# Designing a minibinder for a Flavobacteriales thioesterase

The starting design is a 94-residue minibinder that rests its second helix against a Flavobacteriales thioesterase and pairs its third strand with a strand of that target.

Target sequence: MLKTYQGTVYPWNCDHMNHMNVQFYVEKFDQATWNLFSNLGLTSNYLKENNVGMVALEQNIQYLKEVLAGDNLSIESEVLEVKGKTIRFRHVMKNLESNVIVSETELVGLHINTLERKGIHLPDFIFKKLSEV

Starting binder sequence: EPVFRFRSSEGFDEEKYKAFKARVLKYLKKYDSDAVSFADQALDQQFRRALFLYDYLGDDDDDDDDVFGFYLQVRFPDNREDAWTISTTYRAER

In silico complex, binder last:
């Protein structure tokens, strides 16, 4: 698994109960996704230069434990499967203080042409990179 | 043990979604009342994301015979006191 995020929970990311809000769980998972895709070669430059993108077709998310201001979080990520136009991947969010998994998500991302708004085949370098394992 | 399911086979019906969410939150209030506000926000975020994708990808995925739809499932597992799951699928239902 690849480490795709590490950061601290700030008080302004939390509600009145001092628990991290949903939007910041999602925001941190989004950062992990950007880092995972960049590691695969789907960088912001590549996406812009080729008028392509990635959109989520499926997401399963588990909220397992609450997180408090001052906690340090990490996310580790892995690709599970690549099929033509799609990547299945997951993120595991852990509280580094307790070494406990606090949230998990599994997603399917679709490669798209942003001008035509259509699903398109992933570039060959994705398949080459994953086959080298 | 209880599982709550929402499906939108043609477009998105905000009133049906709101009724679905109300049933989930009513159960959650008995199960873990402190999590109600969090779950409220989590469900709305999934619905808004689904609405965006439906509008963006609507009839543009023409390589498939499937009808694009939205499926949302909330599950409260028997064996974990604080764990619950939200699952969302934006692909055609079969």
């Amino acid at each position: 698994m690849l480490k795709t995020y590490q950061g601290t929970v700030y008080p302004w990311n939390c509600d009145h109960m001092n628990h991290m809000n949903v939007q910041f769980y999602v925001e941190k998972f989004d950062q992990a996704t950007w880092n995972l895709f960049s590691n695969l070669g789907l960088t912001s430059n590549y996406l812009k230069e080729n008028n392509v993108g990635m959109v989520a077709l499926e997401q399963n998310i588990q909220y397992l434990k609450e997180v408090l201001a001052g906690d340090n979080l990490s996310i580790e990520s892995e690709v599970l499967e690549v099929k033509g136009k799609t990547i299945r991947f997951r993120h595991v969010m852990k509280n580094l203080e307790s070494n406990v998994i606090v949230s998990e998500t599994e997603l399917v991302g679709l490669h798209i042409n942003t001008l035509e708004r259509k699903g398109i085949h992933l570039p060959d370098f994705i398949f080459k990179k994953l086959s080298e394992v | 043990e209880p599982v709550f399911r929402f499906r939108s086979s043609e477009g998105f019906d905000e009133e049906k979604y709101k009724a679905f969410k109300a049933r989930v939150l009513k159960y959650l209030k008995k199960y873990d009342s402190d999590a109600v506000s969090f779950a409220d926000q989590a469900l709305d975020q999934q619905f808004r994301r689904a609405l965006f994708l439906y509008d963006y990808l609507g009839d543009d995925d023409d390589d498939d015979d499937d009808v694009f739809g939205f499926y949302l499932q909330v599950r409260f597992p028997d064996n974990r006191e604080d764990a619950w799951t939200i699952s969302t699928t934006y692909r055609a239902e079969r």

Along the binder's helix, Phe38 nestles against target Val22, Tyr25 and Tyr63, while binder Leu53 and Tyr56 cover target Val55, Ile112 and Arg117. The binder's backbone from Trp84 to Tyr90 hydrogen-bonds to the target's from Tyr63 to Leu57. All structures here are models, and every effect on binding is a computed estimate that no experiment has tested.

Each variant is built from, and compared with, the best design so far, called the reference. Mutations are always in the binder.

## Variant 1

Problem: What do Phe38Tyr and Leu57Gln do to the starting design?

Solution: The variant ranks lower. It adds a hydroxyl to the ring facing target Val22, Tyr25 and Tyr63, and puts an amide near target Val55 and Leu110. Polar groups may suit these greasy surroundings poorly, but the model cannot place this binder reliably, so its contacts are unknown.

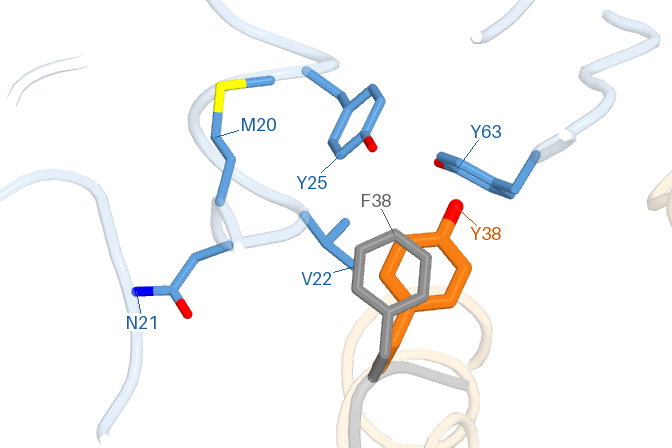
Phe38Tyr, overlaid on the earlier pose near target Val22, Tyr25 and Tyr63, with the old side chain gray, the new one orange and target residues blue. Dashes in these pictures mark polar contacts in a single prediction; the text counts only contacts that most of the models share.

## Variant 2

Problem: How does the design respond to Phe38Leu with Tyr90Lys?

Solution: Predicted binding is about the same. Binder Leu38 keeps target Val22 and Tyr63 but loses Tyr25. Binder Lys90 gives up the ring's packing yet retains the backbone hydrogen bond to target Leu57, which may help explain the tolerance.

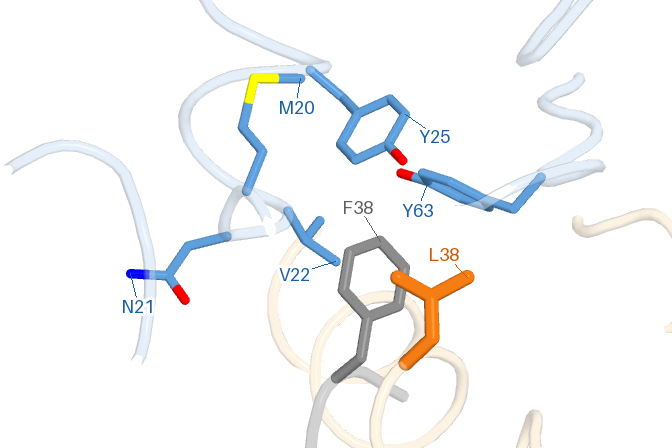
Phe38Leu beside target Val22, Tyr25 and Tyr63.

## Variant 3

Problem: What follows from adding aromatic rings through Asp60Tyr and Ile86Trp?

Solution: This variant is predicted to bind more tightly and becomes the reference. Binder Ile86 pairs with target Ile61, whereas Trp86 pairs with target Tyr63 and leans against it, so the strand pairing slides by two residues. Binder Ser87 and Thr88 pick up target Gln62 and Asn60, respectively.

Binder Tyr60 only grazes target Glu116, Arg117 and Lys118. That suggests tryptophan matters more, though neither mutation is tested alone.

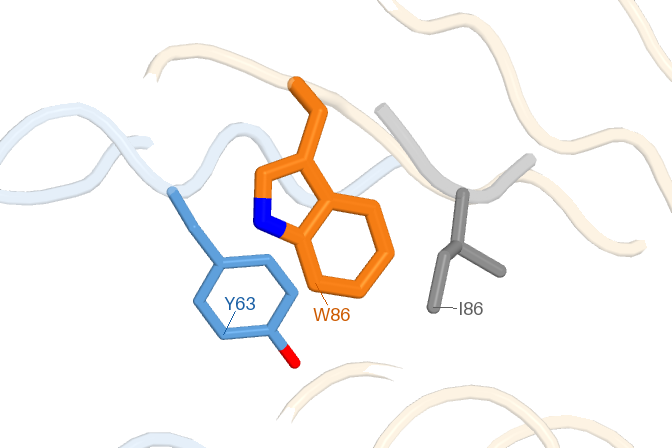
Ile86Trp beside target Tyr63, with the old binder overlaid on the new pose.

## Variant 4

Problem: Do Ser87Thr and Arg94Val alter predicted binding?

Solution: They make little difference. Threonine meets target Gln62 as serine does, and the terminal arginine has only a glancing contact with target Leu57 to lose. Binder Thr88 drops its hydrogen bond to target Asn60 without evident cost.

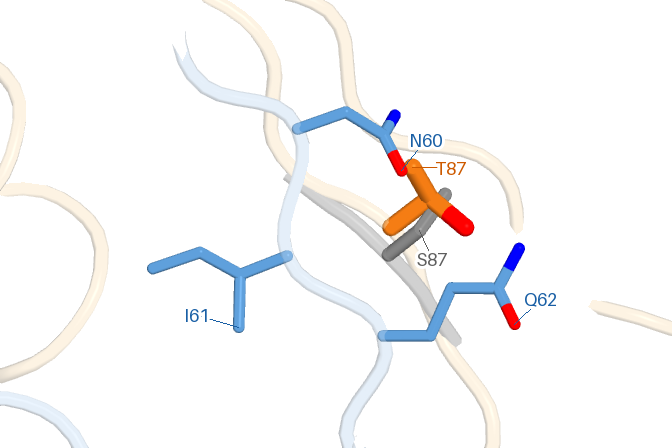
Ser87Thr alongside target Asn60, Ile61 and Gln62.

## Variant 5

Problem: What is the effect of Asp82Glu with Tyr90Arg?

Solution: The predicted effect is negative. Despite keeping its charge, the longer binder Glu82 loses the salt bridge to target Lys65. Binder Arg90 hydrogen-bonds to the backbone of target Ala56 and Leu57, but lacks tyrosine's packing against target Glu58 and Gln59 and its backbone pairing with the latter. Either site could be responsible.

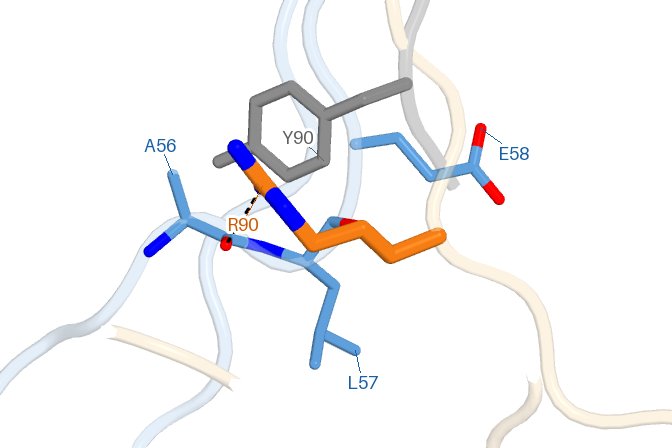
Tyr90Arg near target Ala56, Leu57 and Glu58, with the old binder overlaid on the new pose.

## Variant 6

Problem: How do Phe38Leu and Tyr90Lys fare on the current reference?

Solution: This time the modelled interaction gets weaker. Binder Leu38 holds only target Tyr63, and binder Lys90 merely brushes target Glu58, losing the backbone pairing with target Gln59. The shifted strand may depend more on these rings than the starting arrangement does.

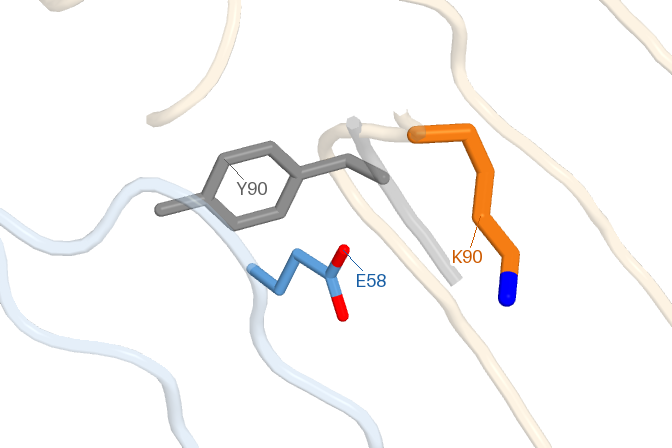
Tyr90Lys near target Glu58, with the old binder overlaid on the new pose.

## Variant 7

Problem: Where does a variant with Trp84Met and Arg94Val rank?

Solution: It is roughly level with the reference. Flexible methionine trades tryptophan's hydrogen bond to target Glu66 for wider packing that takes in target Tyr25, Tyr63 and Lys65, perhaps an even exchange. Binder Val94 again finds no lasting partner.

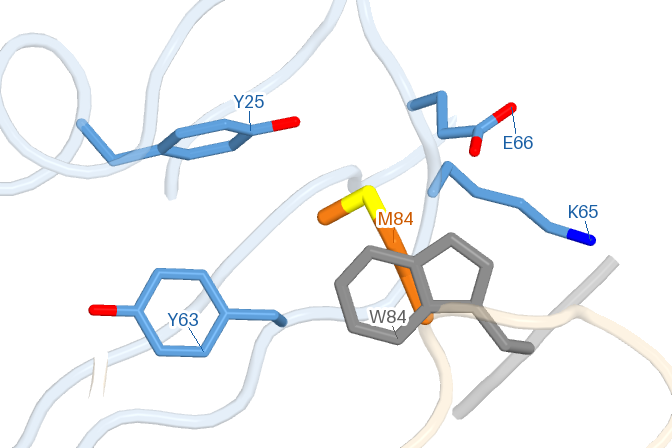
Trp84Met among target Tyr25, Tyr63, Lys65 and Glu66.

## Variant 8

Problem: What happens with Gln41Glu and Tyr60His?

Solution: The ranking hardly moves. Glutamate has much the same shape as glutamine and still rests on target Val22. Histidine, like the tyrosine it replaces, only skims target Arg117.

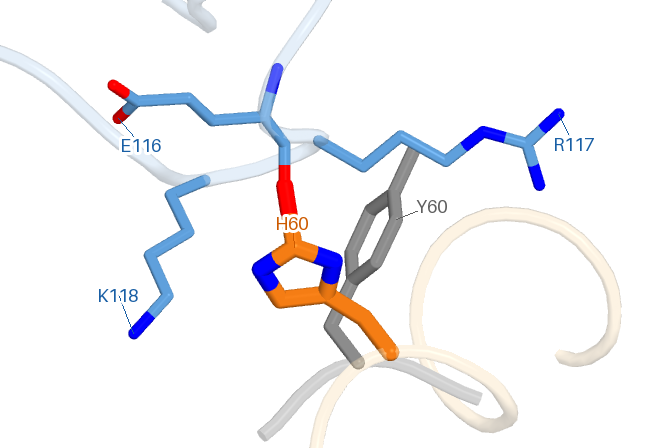
Tyr60His near target Glu116, Arg117 and Lys118.

## Variant 9

Problem: How do the neighboring helix mutations Gln41Lys and Ala42Ile fare?

Solution: By the model, the variant is less likely to bind. Binder Lys41 leaves target Val22 and scarcely reaches Asn21, while binder Ile42 meets the same target residues as alanine, Val22 and Tyr63. Lost packing or crowding by the branched isoleucine could explain the drop.

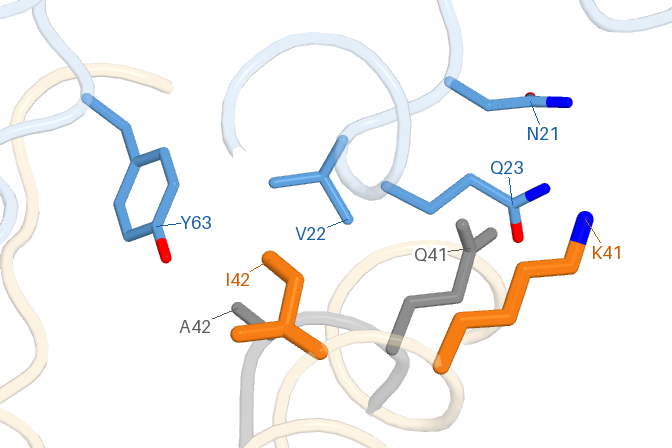
Ala42Ile and Gln41Lys beside target Asn21, Val22 and Tyr63.

## Variant 10

Problem: What does pairing Leu57Gln with Tyr60Phe do?

Solution: The design is predicted to bind more weakly. Binder Phe60 settles against target Leu110, Ile112, Arg117 and Lys118, while binder Gln57 loses leucine's faint contact with target Leu110. The added packing does not explain a decline, but Leu57Gln also appears in Variant 1, casting suspicion on that mutation.

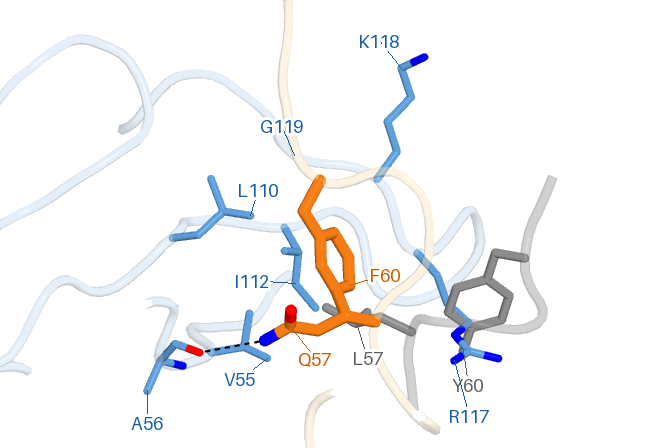
Tyr60Phe and Leu57Gln near target Leu110, Ile112 and Arg117, with the old binder overlaid on the new pose.

## Variant 11

Problem: What results when Phe38Leu accompanies Arg94His?

Solution: The variant ranks lower. Binder Leu38 lies against target Asn21 instead of Val22, Tyr25 and Tyr63, and binder Gln41 also lets go of target Val22. Since binder position 94 loses only a marginal contact, the missing phenyl ring is the likelier cause.

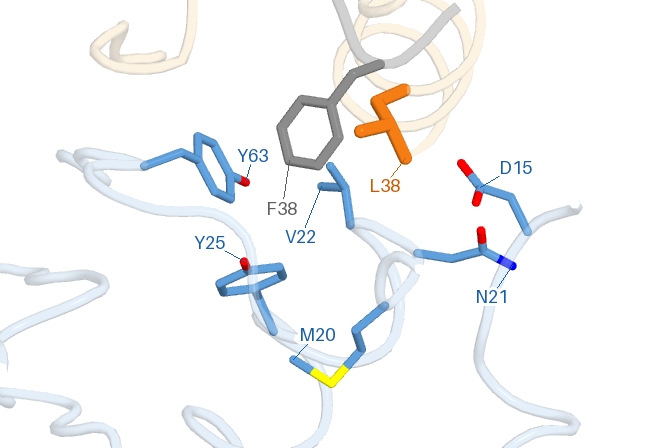
Phe38Leu near target Asn21, Val22, Tyr25 and Tyr63.

## Variant 12

Problem: How does Phe38Tyr behave alongside Leu53Gln?

Solution: The predicted effect is about neutral. Binder Tyr38 retains only target Val22. Binder Gln53 exchanges leucine's packing on target Val55 and Leu57 for contact with target Ala56, including a hydrogen bond to its backbone. That bond may offset the losses.

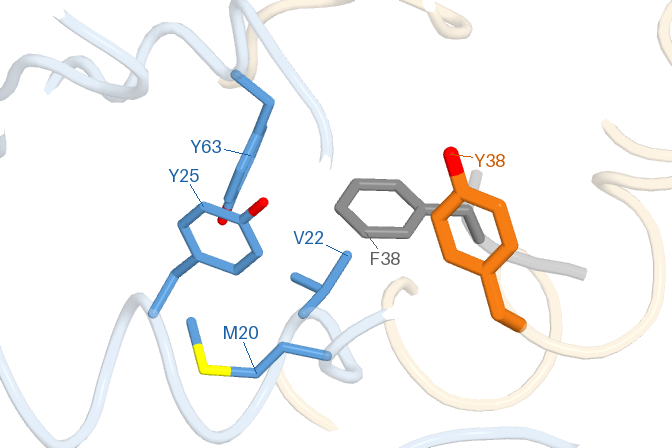
Phe38Tyr beside target Met20, Val22, Tyr25 and Tyr63.

## Variant 13

Problem: Do Gln45Trp and Tyr60Val move the ranking?

Solution: It stays about where it is. Binder Trp45 keeps target Val26 and adds Gln23, while binder Val60 remains on the fringe of target Arg117. A larger side chain can touch more of the target without an evident benefit.

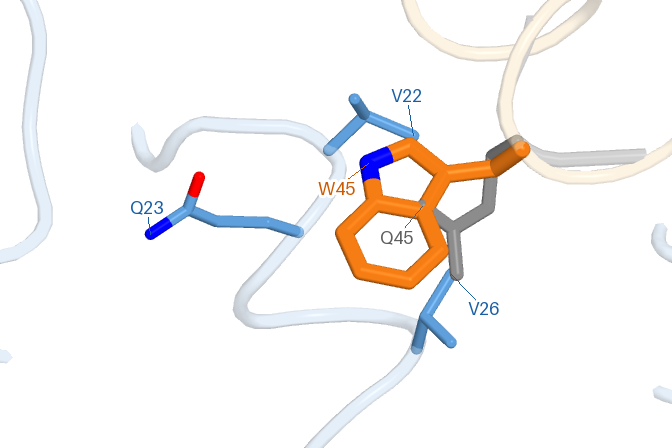
Gln45Trp beside target Val22, Gln23 and Val26.

## Variant 14

Problem: What comes of Gln45Val with Tyr56Trp?

Solution: The modelled interaction is essentially unchanged. Binder Val45 touches target Val22 as well as Val26. Binder Trp56 preserves tyrosine's packing against target Ile112 and Arg117 and adds a backbone hydrogen bond to that arginine, so either ring seems to suit this surface.

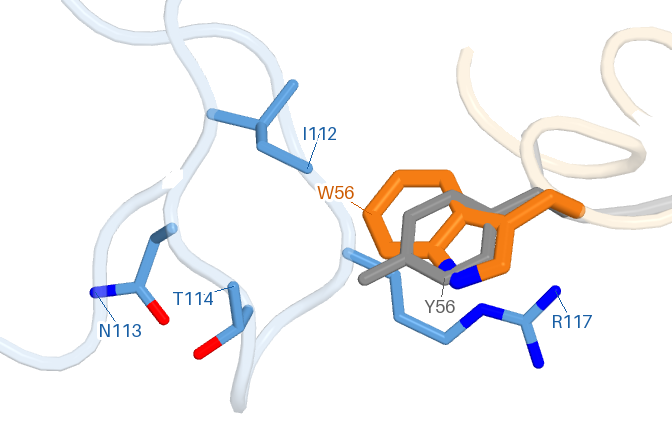
Tyr56Trp near target Ile112, Thr114 and Arg117.

## Variant 15

Problem: How do the charge changes Leu57Glu and Asp63Lys play out?

Solution: Predicted binding weakens. Binder Glu57 loses the light contact with target Leu110 and forms no salt bridge with nearby target Arg117. Binder position 63 has no stable partner before or after, though the bridge to target Lys85 passes from binder Asp65 to Asp62. A charge beside a nonpolar patch or a disturbed acidic loop could be the cost.

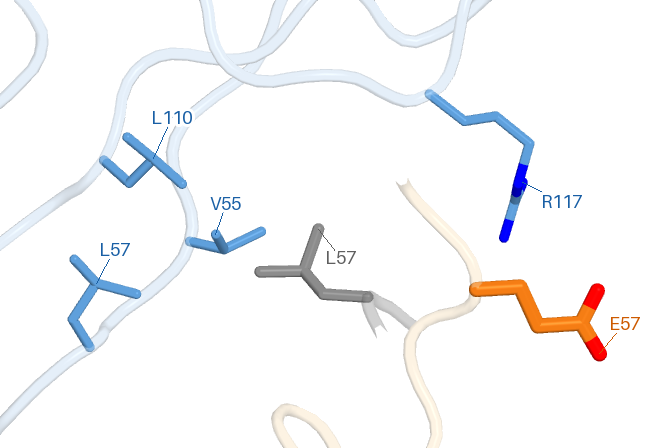
Leu57Glu near target Val55, Leu57, Leu110 and Arg117.

## Variant 16

Problem: What happens when Gln46Ala and Arg49Leu remove polar groups from the helix?

Solution: The variant ranks about the same. Binder Gln46 has little contact to give up, but replacing binder Arg49 removes a salt bridge to target Asp30 and a hydrogen bond to target Gln59. Such bonds compete with water, which may make their net value small.

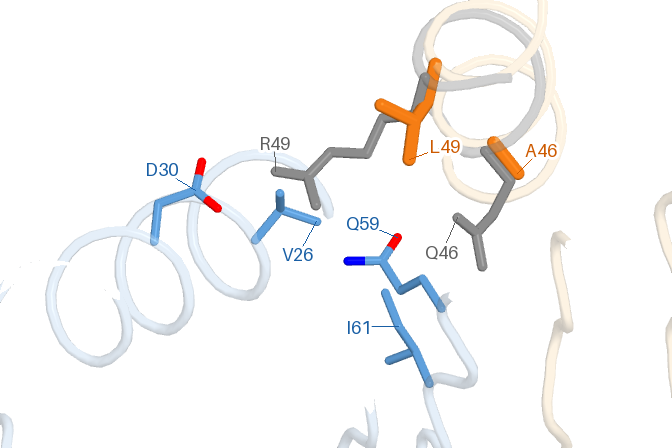
Arg49Leu and Gln46Ala near target Val26, Asp30, Gln59 and Ile61.

## Variant 17

Problem: What is the outcome of Trp84Phe with Arg94Gln?

Solution: The modelled interaction gets stronger, and both mutations join the reference. Where tryptophan engages only target Glu66, phenylalanine fits against target Tyr25, Tyr63, Leu64, Lys65 and Glu66. Binder Gln94, like arginine, just brushes target Leu57.

Methionine reaches most of this site in Variant 7 without a gain, so a compact, rigid ring may fill it better. A contribution from Arg94Gln cannot be excluded.

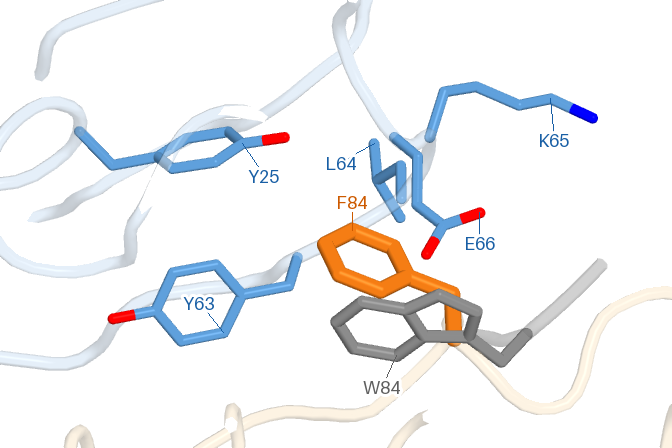
Trp84Phe among target Tyr25, Tyr63, Leu64, Lys65 and Glu66.

## Variant 18

Problem: How does the design take Leu57Phe and Asp82Leu?

Solution: It ranks far lower. Binder Phe57 presses against the target around Val55, Leu110 and Ile112, but the pose shifts. Binder Leu82 loses the salt bridge to target Lys65 and pairs with target Tyr63, while binder Phe84 leaves target Tyr25 and Leu64 for Ile61. Extra bulk, the missing charge or both may displace the strand.

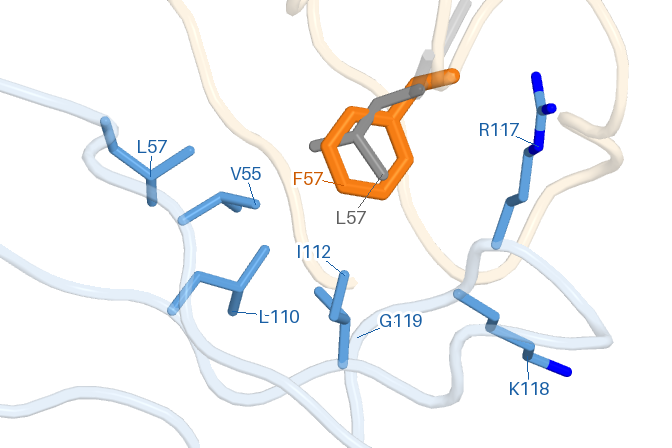
Leu57Phe near target Val55, Leu110, Ile112 and Arg117.

## Variant 19

Problem: What do Leu53Val and Ser87Thr do together?

Solution: They make binding less likely, by the model. Binder Val53 loses leucine's packing against target Val55 and Leu57, while binder Thr87 keeps target Gln62. Ser87Thr is tolerated in Variant 4, so valine is the likelier cause: it is shorter and cannot offer the side-chain hydrogen bond that glutamine makes in Variant 12.

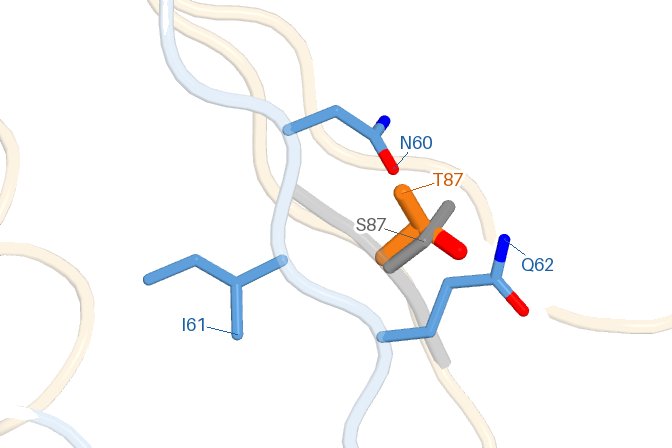
Ser87Thr next to target Asn60, Ile61 and Gln62.

## What this target wants

The best design is Variant 17, which carries Asp60Tyr, Trp84Phe, Ile86Trp and Arg94Gln. It ranks far higher than the start, and its interface is predicted with confidence.

Final binder sequence: EPVFRFRSSEGFDEEKYKAFKARVLKYLKKYDSDAVSFADQALDQQFRRALFLYDYLGDYDDDDDDVFGFYLQVRFPDNREDAFTWSTTYRAEQ

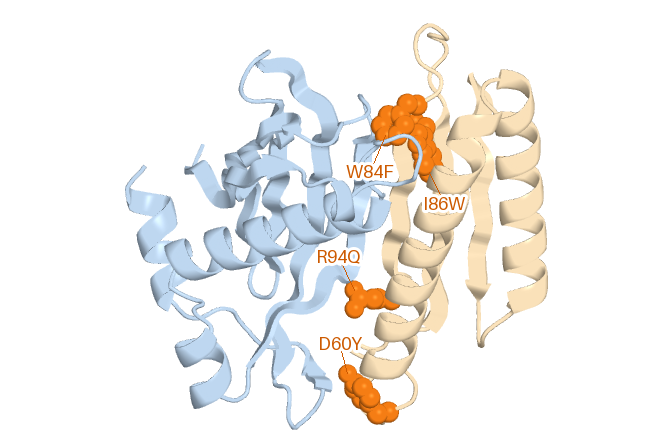
The final complex, with the target pale blue, the binder pale orange and side chains that differ from the start as orange spheres.

The predictions favor a binder strand paired along target Leu57 to Tyr63 and supported by aromatic side chains. Binder Phe84 lies between target Tyr25 and the stretch from Tyr63 to Glu66, binder Trp86 rests on target Tyr63, and binder Tyr90 covers target Ala56, Leu57 and Gln59. Acidic loops flank the interface, with binder Asp82 bridging to target Lys65 and binder Asp64 and Asp65 to target Lys85.

On the binder's helix, the models favor phenylalanine at 38 against target Val22, Tyr25 and Tyr63, a side chain at 53 long enough to reach the target strand, a ring at 56 over target Ile112 and Arg117, and leucine at 57. Binder positions 45, 49, 60 and 94 appear more permissive.

Because the mutations come in pairs, these preferences are inferences. With that caution, the predictions argue against polar or bulkier replacements for binder Leu57, valine at 53, lysine at 41 combined with isoleucine at 42, and replacing Asp82. Once binder Trp86 is in place, they also favor keeping the rings at 38 and 90.